The target was a DUF2384 domain-containing protein from Alphaproteobacteria.

Target sequence: MSAAKSVAAAVSGSIDTAQTRDALEIFSEIAEHWGLSTDQQINLLGSPARSTFFKWKKEGGTLPADTQERLSHIYSIYKALEILLPDTSVADGWMKRSNRAFAGESALERALTGLSGVYEVRRYLDAQRG

Starting nanobody, numbered sequentially along its chain: QVQLQESGGGLVQAGGSLRLSCAASGSTFDIFAMGWYRQAPGKEREFVAGILLEIVRKYADSVKGRFTISRDNDTVYLQMNSLKPEDTAVYYCAASKGFRFRPSGEPSYWGQGTQVTVSS

Predicted structure:
């Protein structure tokens, strides 16, 4: 892909089938680390139809802009946890633990409320990093 | 915006080992993938290894079992064992924004490269 085509694709936010499979591969590994159910995974990706979710994982496809934004936040959350919590078991468990920053709910419960909840968790962790 | 600095290249005898490092600096918050490519004289640049968010590792078939990629924050490492003369190349660090990474696309950023020479 030429430099001009790469810039245009980045501006449009479009990704191809192989990029979708890679994105879902990363997400699936994160989901395994966090111990997420299939319903929780679907919710975090913007509640696609179950068949669409599995099609994305198996064959790829076009991800909606909302789903791409959610994945970016989720990746940033995972990256921040790895930086802040060097013990892997502590980092992997953090999303499900009760947290005073979220009024006693878990960060996962907050993230499941919608895109704004996912962003709230990301923002909280970014503030802890510096 | 993002700069990549490789180190660790050099001359080594066949069967030997080298470890390459690449440090990313600048606006790295959306760099979720880093990796290595190589280019031998007269050949096209080829993918060697990639690491996605420190949890998914991908390798070219020609290096599986001999090379190991790892990452510590914004620094990526390539441990190269059991080196062969065929591994002689300039090795380039690469990084991708968002979801853009080989094999699915071109990296967003490249380092200047570090020479690896494996003598027989």
């Amino acid at each position: 892909m030429s430099a001009a085509k790469s810039v245009a694709a980045a501006v449009s936010g479009s990704i191809d089938t192989a990029q979708t499979r890679d994105a879902l591969e990363i997400f699936s590994e994160i989901a395994e680390h966090w111990g997420l159910s299939t319903d929780q995974q679907i919710n975090l990706l913007g509640s696609p139809a179950r068949s669409t979710f599995f099609k994305w994982k198996k064959e790829g496809g076009t991800l909606p802009a909302d789903t791409q934004e959610r994945l970016s936040h989720i990746y940033s959350i995972y990256k921040a946890l790895e930086i802040l919590l060097p013990d892997t078991s502590v980092a992997d468990g953090w999303m499900k633990r009760s947290n005073r920053a979220f009024a006693g709910e878990s960060a996962l419960e907050r993230a499941l409320t919608g895109l704004s909840g996912v962003y709230e968790v990301r923002r909280y962790l970014d503030a802890q990093r510096g | 915006q993002v700069q990549l600095q490789e180190s660790g290249g050099g001359l080594v005898q066949a069967g030997g080992s080298l470890r390459l490092s690449c440090a990313a600096s600048g606006s790295t918050f959306d760099i979720f993938a880093m990796g290595w490519y190589r280019q031998a004289p007269g050949k096209e640049r080829e993918f060697v290894a990639g690491i996605l968010l420190e949890i998914v590792r991908k390798y070219a078939d020609s290096v599986k079992g001999r090379f190991t990629i790892s990452r510590d924050n914004d620094t990526v490492y390539l441990q190269m064992n059991s080196l062969k003369p065929e591994d002689t190349a300039v090795y380039y660090c690469a990084a991708s924004k968002g979801f853009r990474f080989r094999p699915s696309g071109e990296p967003s950023y490249w380092g200047q490269g570090t020479q690896v020479t494996v003598s027989s």

All structures were computed, and every statement about binding is a prediction drawn from those models rather than a measurement.

## Mutant 1: I55L/F99I

In the nanobody's CDR2, I55 lay against target E29 and Y78, while F99 in CDR3 touched target I15, A23, Q68, L71 and Y75. The pair was predicted to stabilize the complex and became the baseline. L55 added target I30 to its neighbors, and I99 kept all the old contacts except A23. Leucine may have reached further into the nonpolar surface, though either mutation could explain the gain.

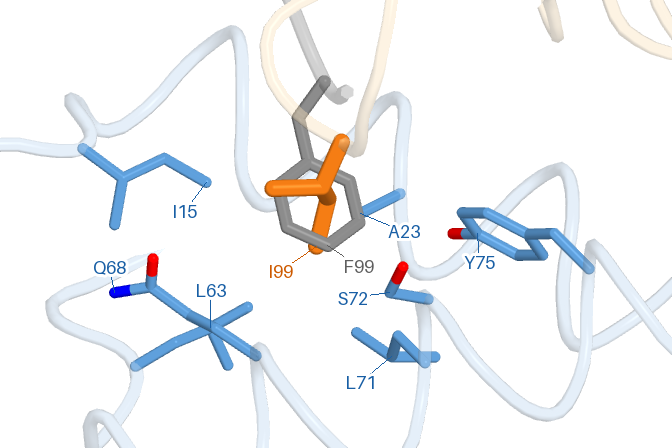
F99I beside target I15, Q68, L71 and Y75, with the old side chain in gray, the new one in orange and target residues in blue. Each close-up shows one of several predicted models, with close polar atoms joined by dashes; some don't hold up in repeat predictions, and the text doesn't count them.

## Mutant 2: L52I/K97T

L52 in CDR2 rested on target I26, and K97 in CDR3 had no lasting partner. The predicted effect was positive, and both mutations were carried forward. I52 still met I26, and T97 remained free of steady contacts. Elsewhere, binder F29 reached target D126 and binder L53 reached target K79. The benefit may have been indirect, since the mutated residues' own contacts did not explain it.

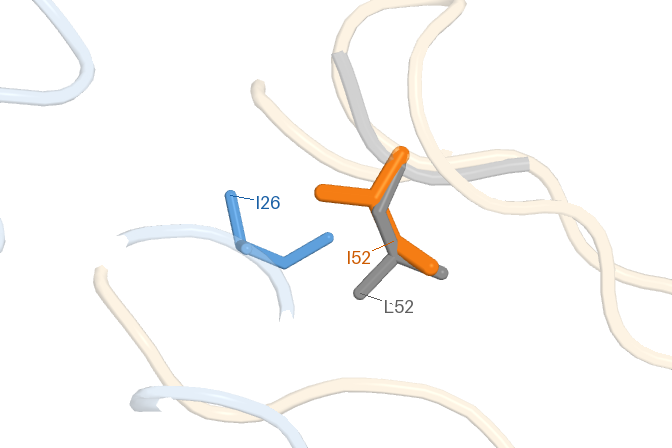
L52I next to target I26.

## Mutant 3: F32Q/V56Y

F32 in CDR1 lay across target S72, Y75, S76 and K79, and V56 in CDR2 touched target E25 and I26. This mutant was predicted to destabilize the complex severely. Q32 kept only a hydrogen bond to S76. Y56 hydrogen-bonded to target D22 and E25, but the salt bridges from binder K58 to E25 and binder D74 to K79 disappeared. The new hydrogen bonds apparently could not repay the lost packing and ion pairs.

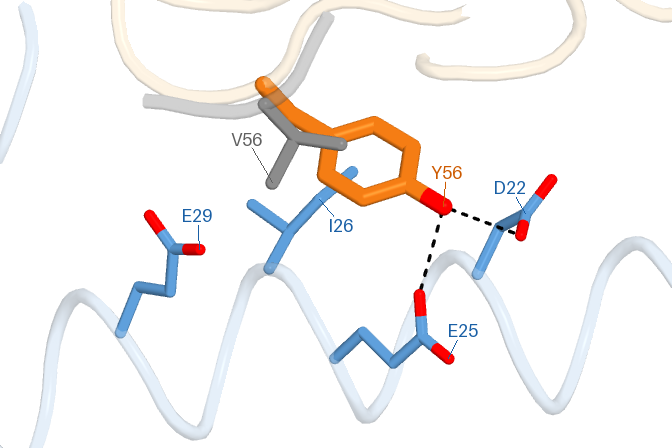
V56Y among target D22, E25, I26 and E29.

## Mutant 4: I31W/F101K

The backbone of binder I31 hydrogen-bonded to target K79, and F101 in CDR3 contacted target A23 and Y75. The predicted effect was strongly negative. The nanobody adopted a different pose, with W31 lacking a steady partner and K101 lying by target G13. Either the bulky indole or a charge at a nonpolar contact could have dislodged it.

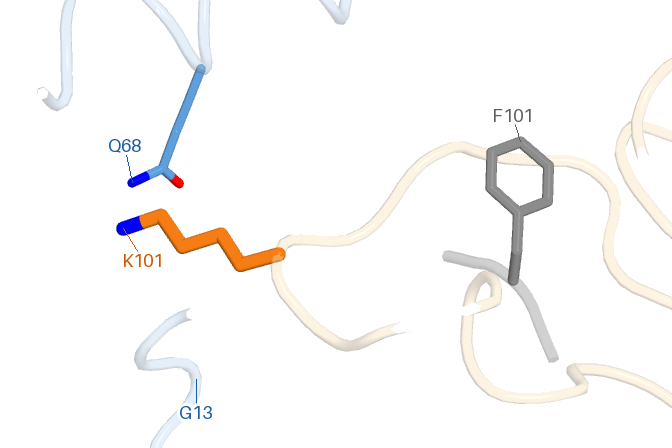
F101K with target G13 and Q68, the two models superposed.

## Mutant 5: F32Y/L53I

Binder F32 covered target S72, Y75, S76 and K79, next to binder L53 on target Y75, Y78 and K79. Although chemically modest, the mutations were predicted to destabilize the complex greatly. No reliable binding arrangement emerged, so new contacts could not be read. This shared patch may have had little room for an added hydroxyl or a relocated branch.

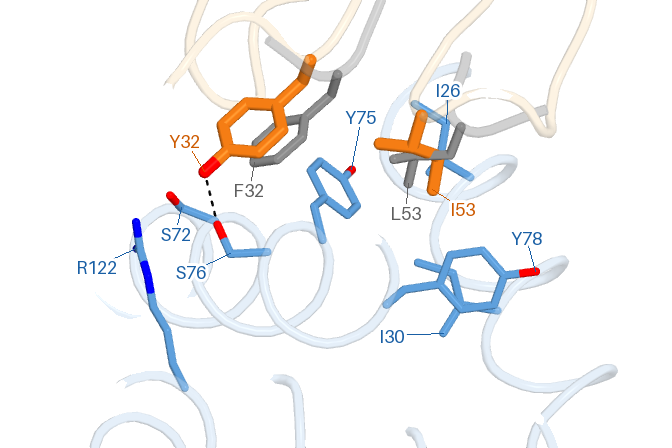
F32Y/L53I near target S72, Y75, S76 and Y78.

## Mutant 6: L55R/R100I

Binder L55 sat against target E29, I30 and Y78, whereas R100 in CDR3 only grazed target S14, I15 and Q19. A large negative effect was predicted. In a shifted pose, R55 formed a salt bridge with target E82 and hydrogen bonds with target H33 and Y78, while I100 touched Q19. The loss of the I30 contact and of binder D74's bridge to target K79 may have outweighed these polar gains.

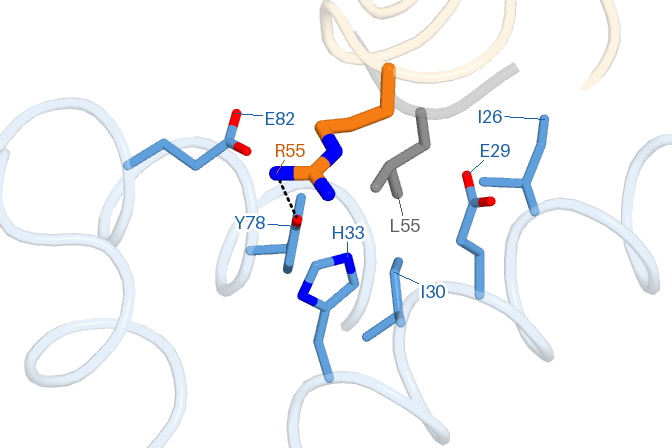
L55R among target I30, H33, Y78 and E82.

## Mutant 7: D30T/F101T

D30 in CDR1 formed a salt bridge with target R122, and binder F101 touched target A23 and Y75. The predicted effect was sharply negative, and the model settled on no trustworthy pose. Threonine could supply neither aspartate's charge nor phenylalanine's broad surface, so either loss might have been responsible.

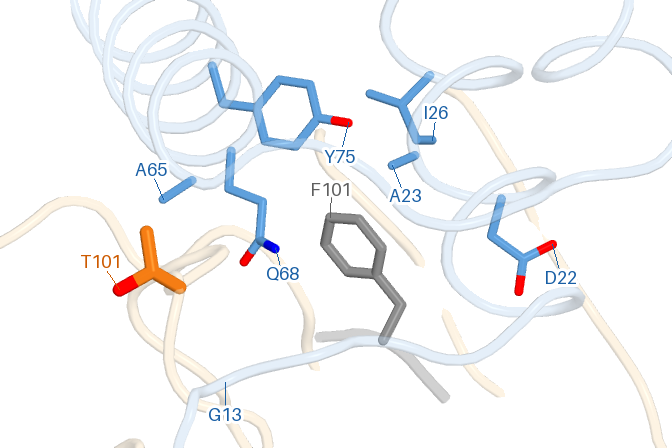
F101T near target A23 and Y75, the two models superposed.

## Mutant 8: F32L/L55F

These mutations exchanged the side chains of binder F32, on target S72, Y75, S76 and K79, and binder L55, on target E29, I30 and Y78. The swap was predicted to destabilize the complex markedly. L32 retained only Y75, and F55 lost I30. Both sites stayed hydrophobic, which suggested that shape mattered as well as nonpolar character.

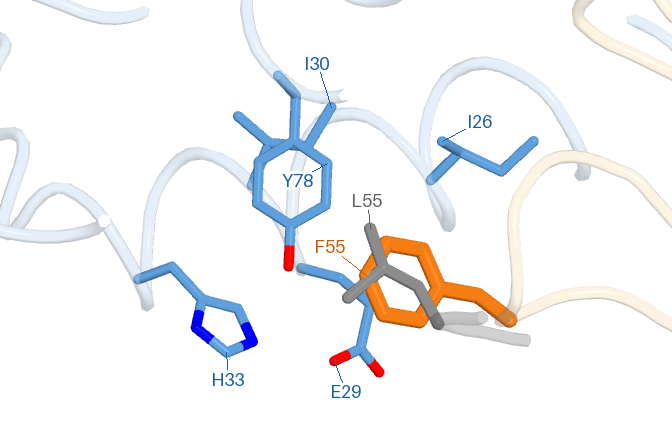
L55F beside target E29, I30 and Y78.

## Mutant 9: L55Y/R100T

Binder L55 contacted target E29, I30 and Y78, and binder R100 brushed target S14, I15 and Q19. The predicted effect was essentially neutral, and the baseline was kept. As the pose shifted, Y55 traded I30 for target I26 and hydrogen-bonded to target H33 and Y78. T100 settled against I15 and Q19, hydrogen-bonding to the latter. These gains may have balanced losses that included binder K58's bridge to target E25.

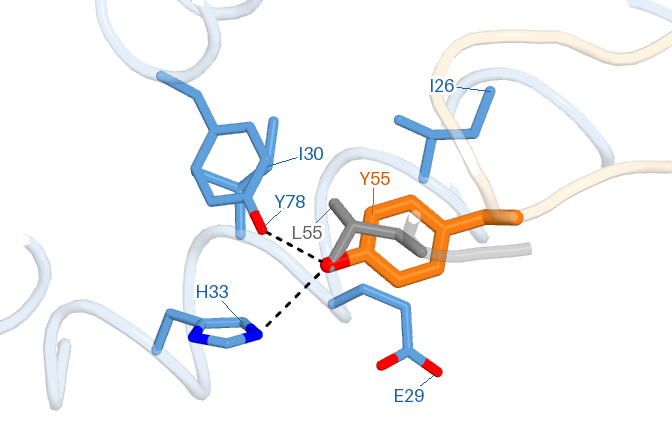
L55Y among target I26, E29, H33 and Y78.

## Mutant 10: F29L/L55Y

F29 in CDR1 leaned on target D126 and R129, and binder L55 on target E29, I30 and Y78. Here the complex was predicted to be much less stable. L29 left D126 for target S76, K79 and A80, while keeping R129. Y55 again bonded to target H33 and Y78, but the bridges from binder K58 to target E25 and binder R102 to target D22 broke. Comparison with mutant 9 suggested that F29L was costly, that R100T had compensated for the tyrosine, or both.

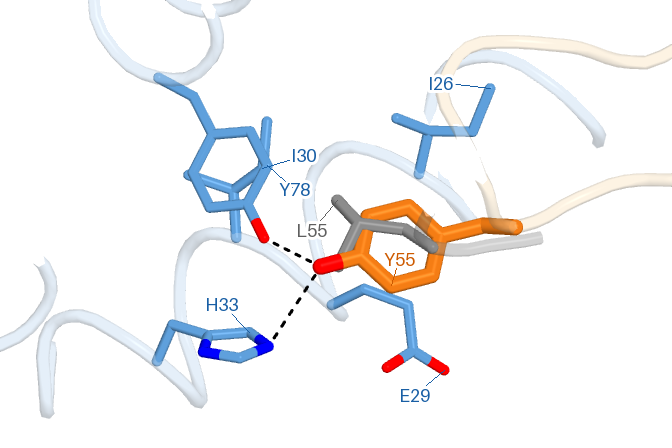
L55Y with target E29, I30, H33 and Y78.

## Mutant 11: F101M/R102H

In CDR3, F101 touched target A23 and Y75, and R102 formed a salt bridge with target D22. Predicted stability hardly changed, so the baseline stood. M101 preserved the Y75 contact, while H102 lay against target A18 and Q19. Neither the aromatic ring nor this salt bridge appeared indispensable, perhaps because other packing stood in for them.

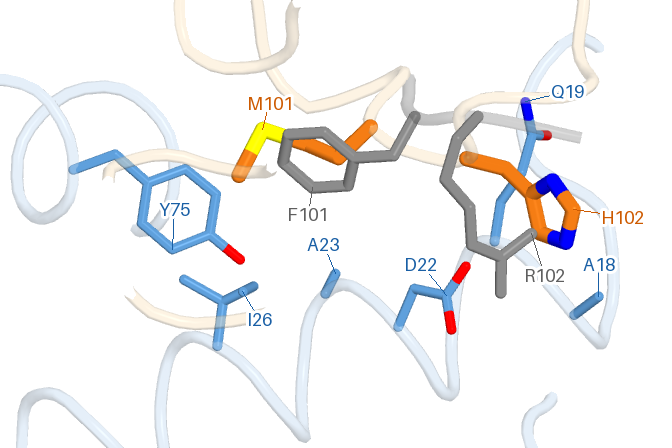
F101M/R102H near target A18, Q19, D22 and Y75.

## Mutant 12: L55M/K58L

Binder L55 met target E29, I30 and Y78, and K58 in CDR2 paired with the target's acidic D22 and E25. The predicted effect was heavily negative. M55 kept the same neighbors as leucine, but L58 found no steady partner. The missing salt bridges were the likelier cause, although K58L was never tested alone.

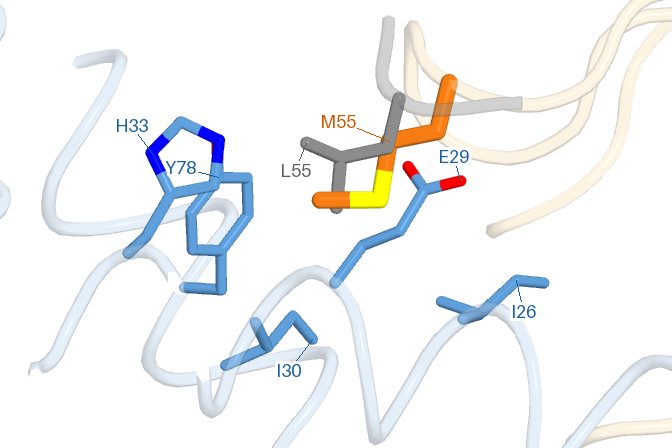
L55M against target E29, I30 and Y78.

## Mutant 13: D30S/V56E

Binder D30 paired with target R122, and binder V56 touched target E25 and I26. Substantial destabilization was predicted, with no dependable pose. As in mutant 7, the charge facing R122 had been removed. A glutamate at 56 would also have faced the acidic E25, so repulsion may have contributed.

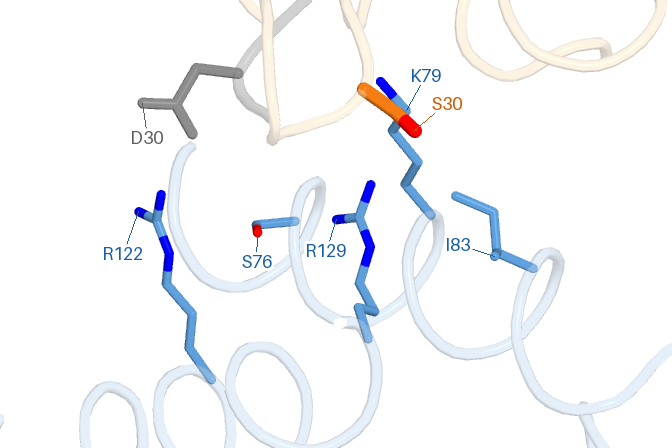
D30S near target K79, R122 and R129, the two models superposed.

## Mutant 14: L55E/V56H

Binder L55 and V56 together covered target E25, I26, E29, I30 and Y78. Replacing them had a large negative predicted effect. H56 touched I26 and hydrogen-bonded to E29, but E55 sat close to the like charges of target E29 and E82. Exchanging nonpolar packing for repulsion probably accounted for part of the penalty.

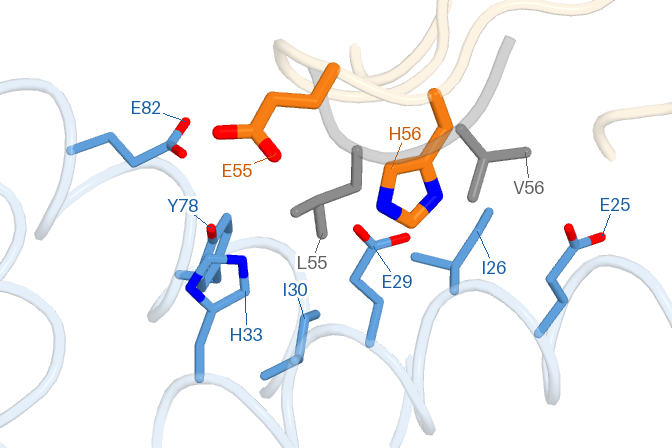
L55E/V56H among target I26, E29, Y78 and E82.

## Mutant 15: V56K/F101R

Binder V56 rested on target E25 and I26, and binder F101 on target A23 and Y75. The mutant was predicted to destabilize the complex considerably. The pose shifted, leaving R101 only a glancing contact with target Q68. K56 formed salt bridges with target D22 and E25, but binder K58 lost E25 and binder R102 lost D22. The new lysine thus seemed to compete for acids that were already paired.

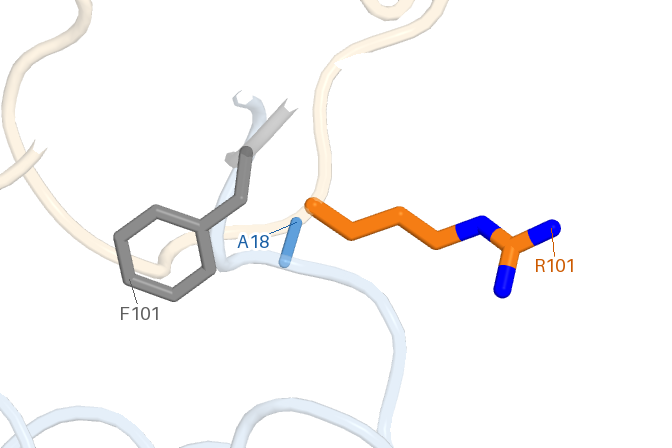
F101R with target A18, the two models superposed.

## Mutant 16: R100F/E106N

In CDR3, R100 skimmed target S14, I15 and Q19, and E106 had no steady contact. These mutations were predicted to stabilize the complex and were retained. F100 nestled against target Q19, A23, L63 and Q68, while N106 stayed unengaged. Binder N73 gained target I83, whereas binder F101 lost its contacts and binder R102 its salt bridge. The new ring plausibly filled a partly nonpolar patch better than arginine had, though a contribution from E106N could not be excluded.

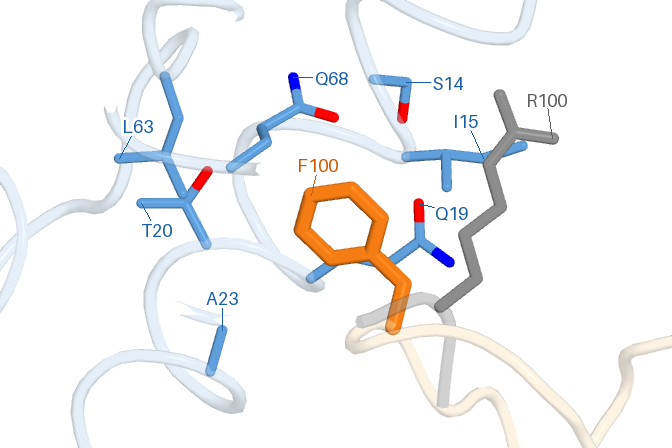
R100F among target Q19, A23, L63 and Q68.

## What the predictions favored

Mutant 16 was the best design overall, carrying L52I/I55L/K97T/F99I/R100F/E106N. Its interface was modeled with confidence, and it was predicted to bind far better than the starting nanobody.

Final sequence: QVQLQESGGGLVQAGGSLRLSCAASGSTFDIFAMGWYRQAPGKEREFVAGIILELVRKYADSVKGRFTISRDNDTVYLQMNSLKPEDTAVYYCAASTGIFFRPSGNPSYWGQGTQVTVSS

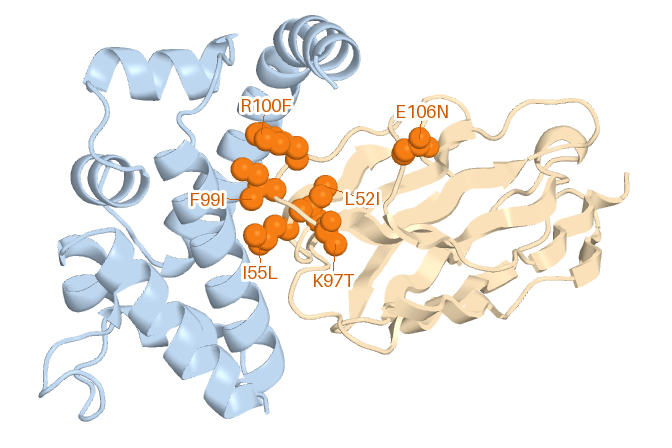
The whole final complex, with the target in pale blue, the binder in pale orange and side chains that differ from the start as orange spheres.

The predictions favored closely fitting nonpolar side chains along the target's helices. Binder F32, L53 and I99 surrounded target Y75, while binder I52, L55 and V56 covered target I26, I30 and Y78. Binder F100 reached target A23 and L63, and binder F29 lay on target D126 and R129. Complementary charges accompanied this packing: binder D30 with target R122, binder K58 with target D22, and binder D74 with target K79, which also bonded to the CDR1 backbone.

Because mutations came in pairs, the cautions for single positions remained inferences. Every mutant that replaced binder D30, F32, V56 or K58 fared much worse, as did those with an acid at binder position 55 or a basic or small polar residue at 101. Tyrosine at 55 was tolerated in only one pairing, while CDR3 positions 100 to 102 allowed some variation. Above all, the predictions disfavored adding hydrogen bonds or salt bridges at the expense of existing packing and ion pairs.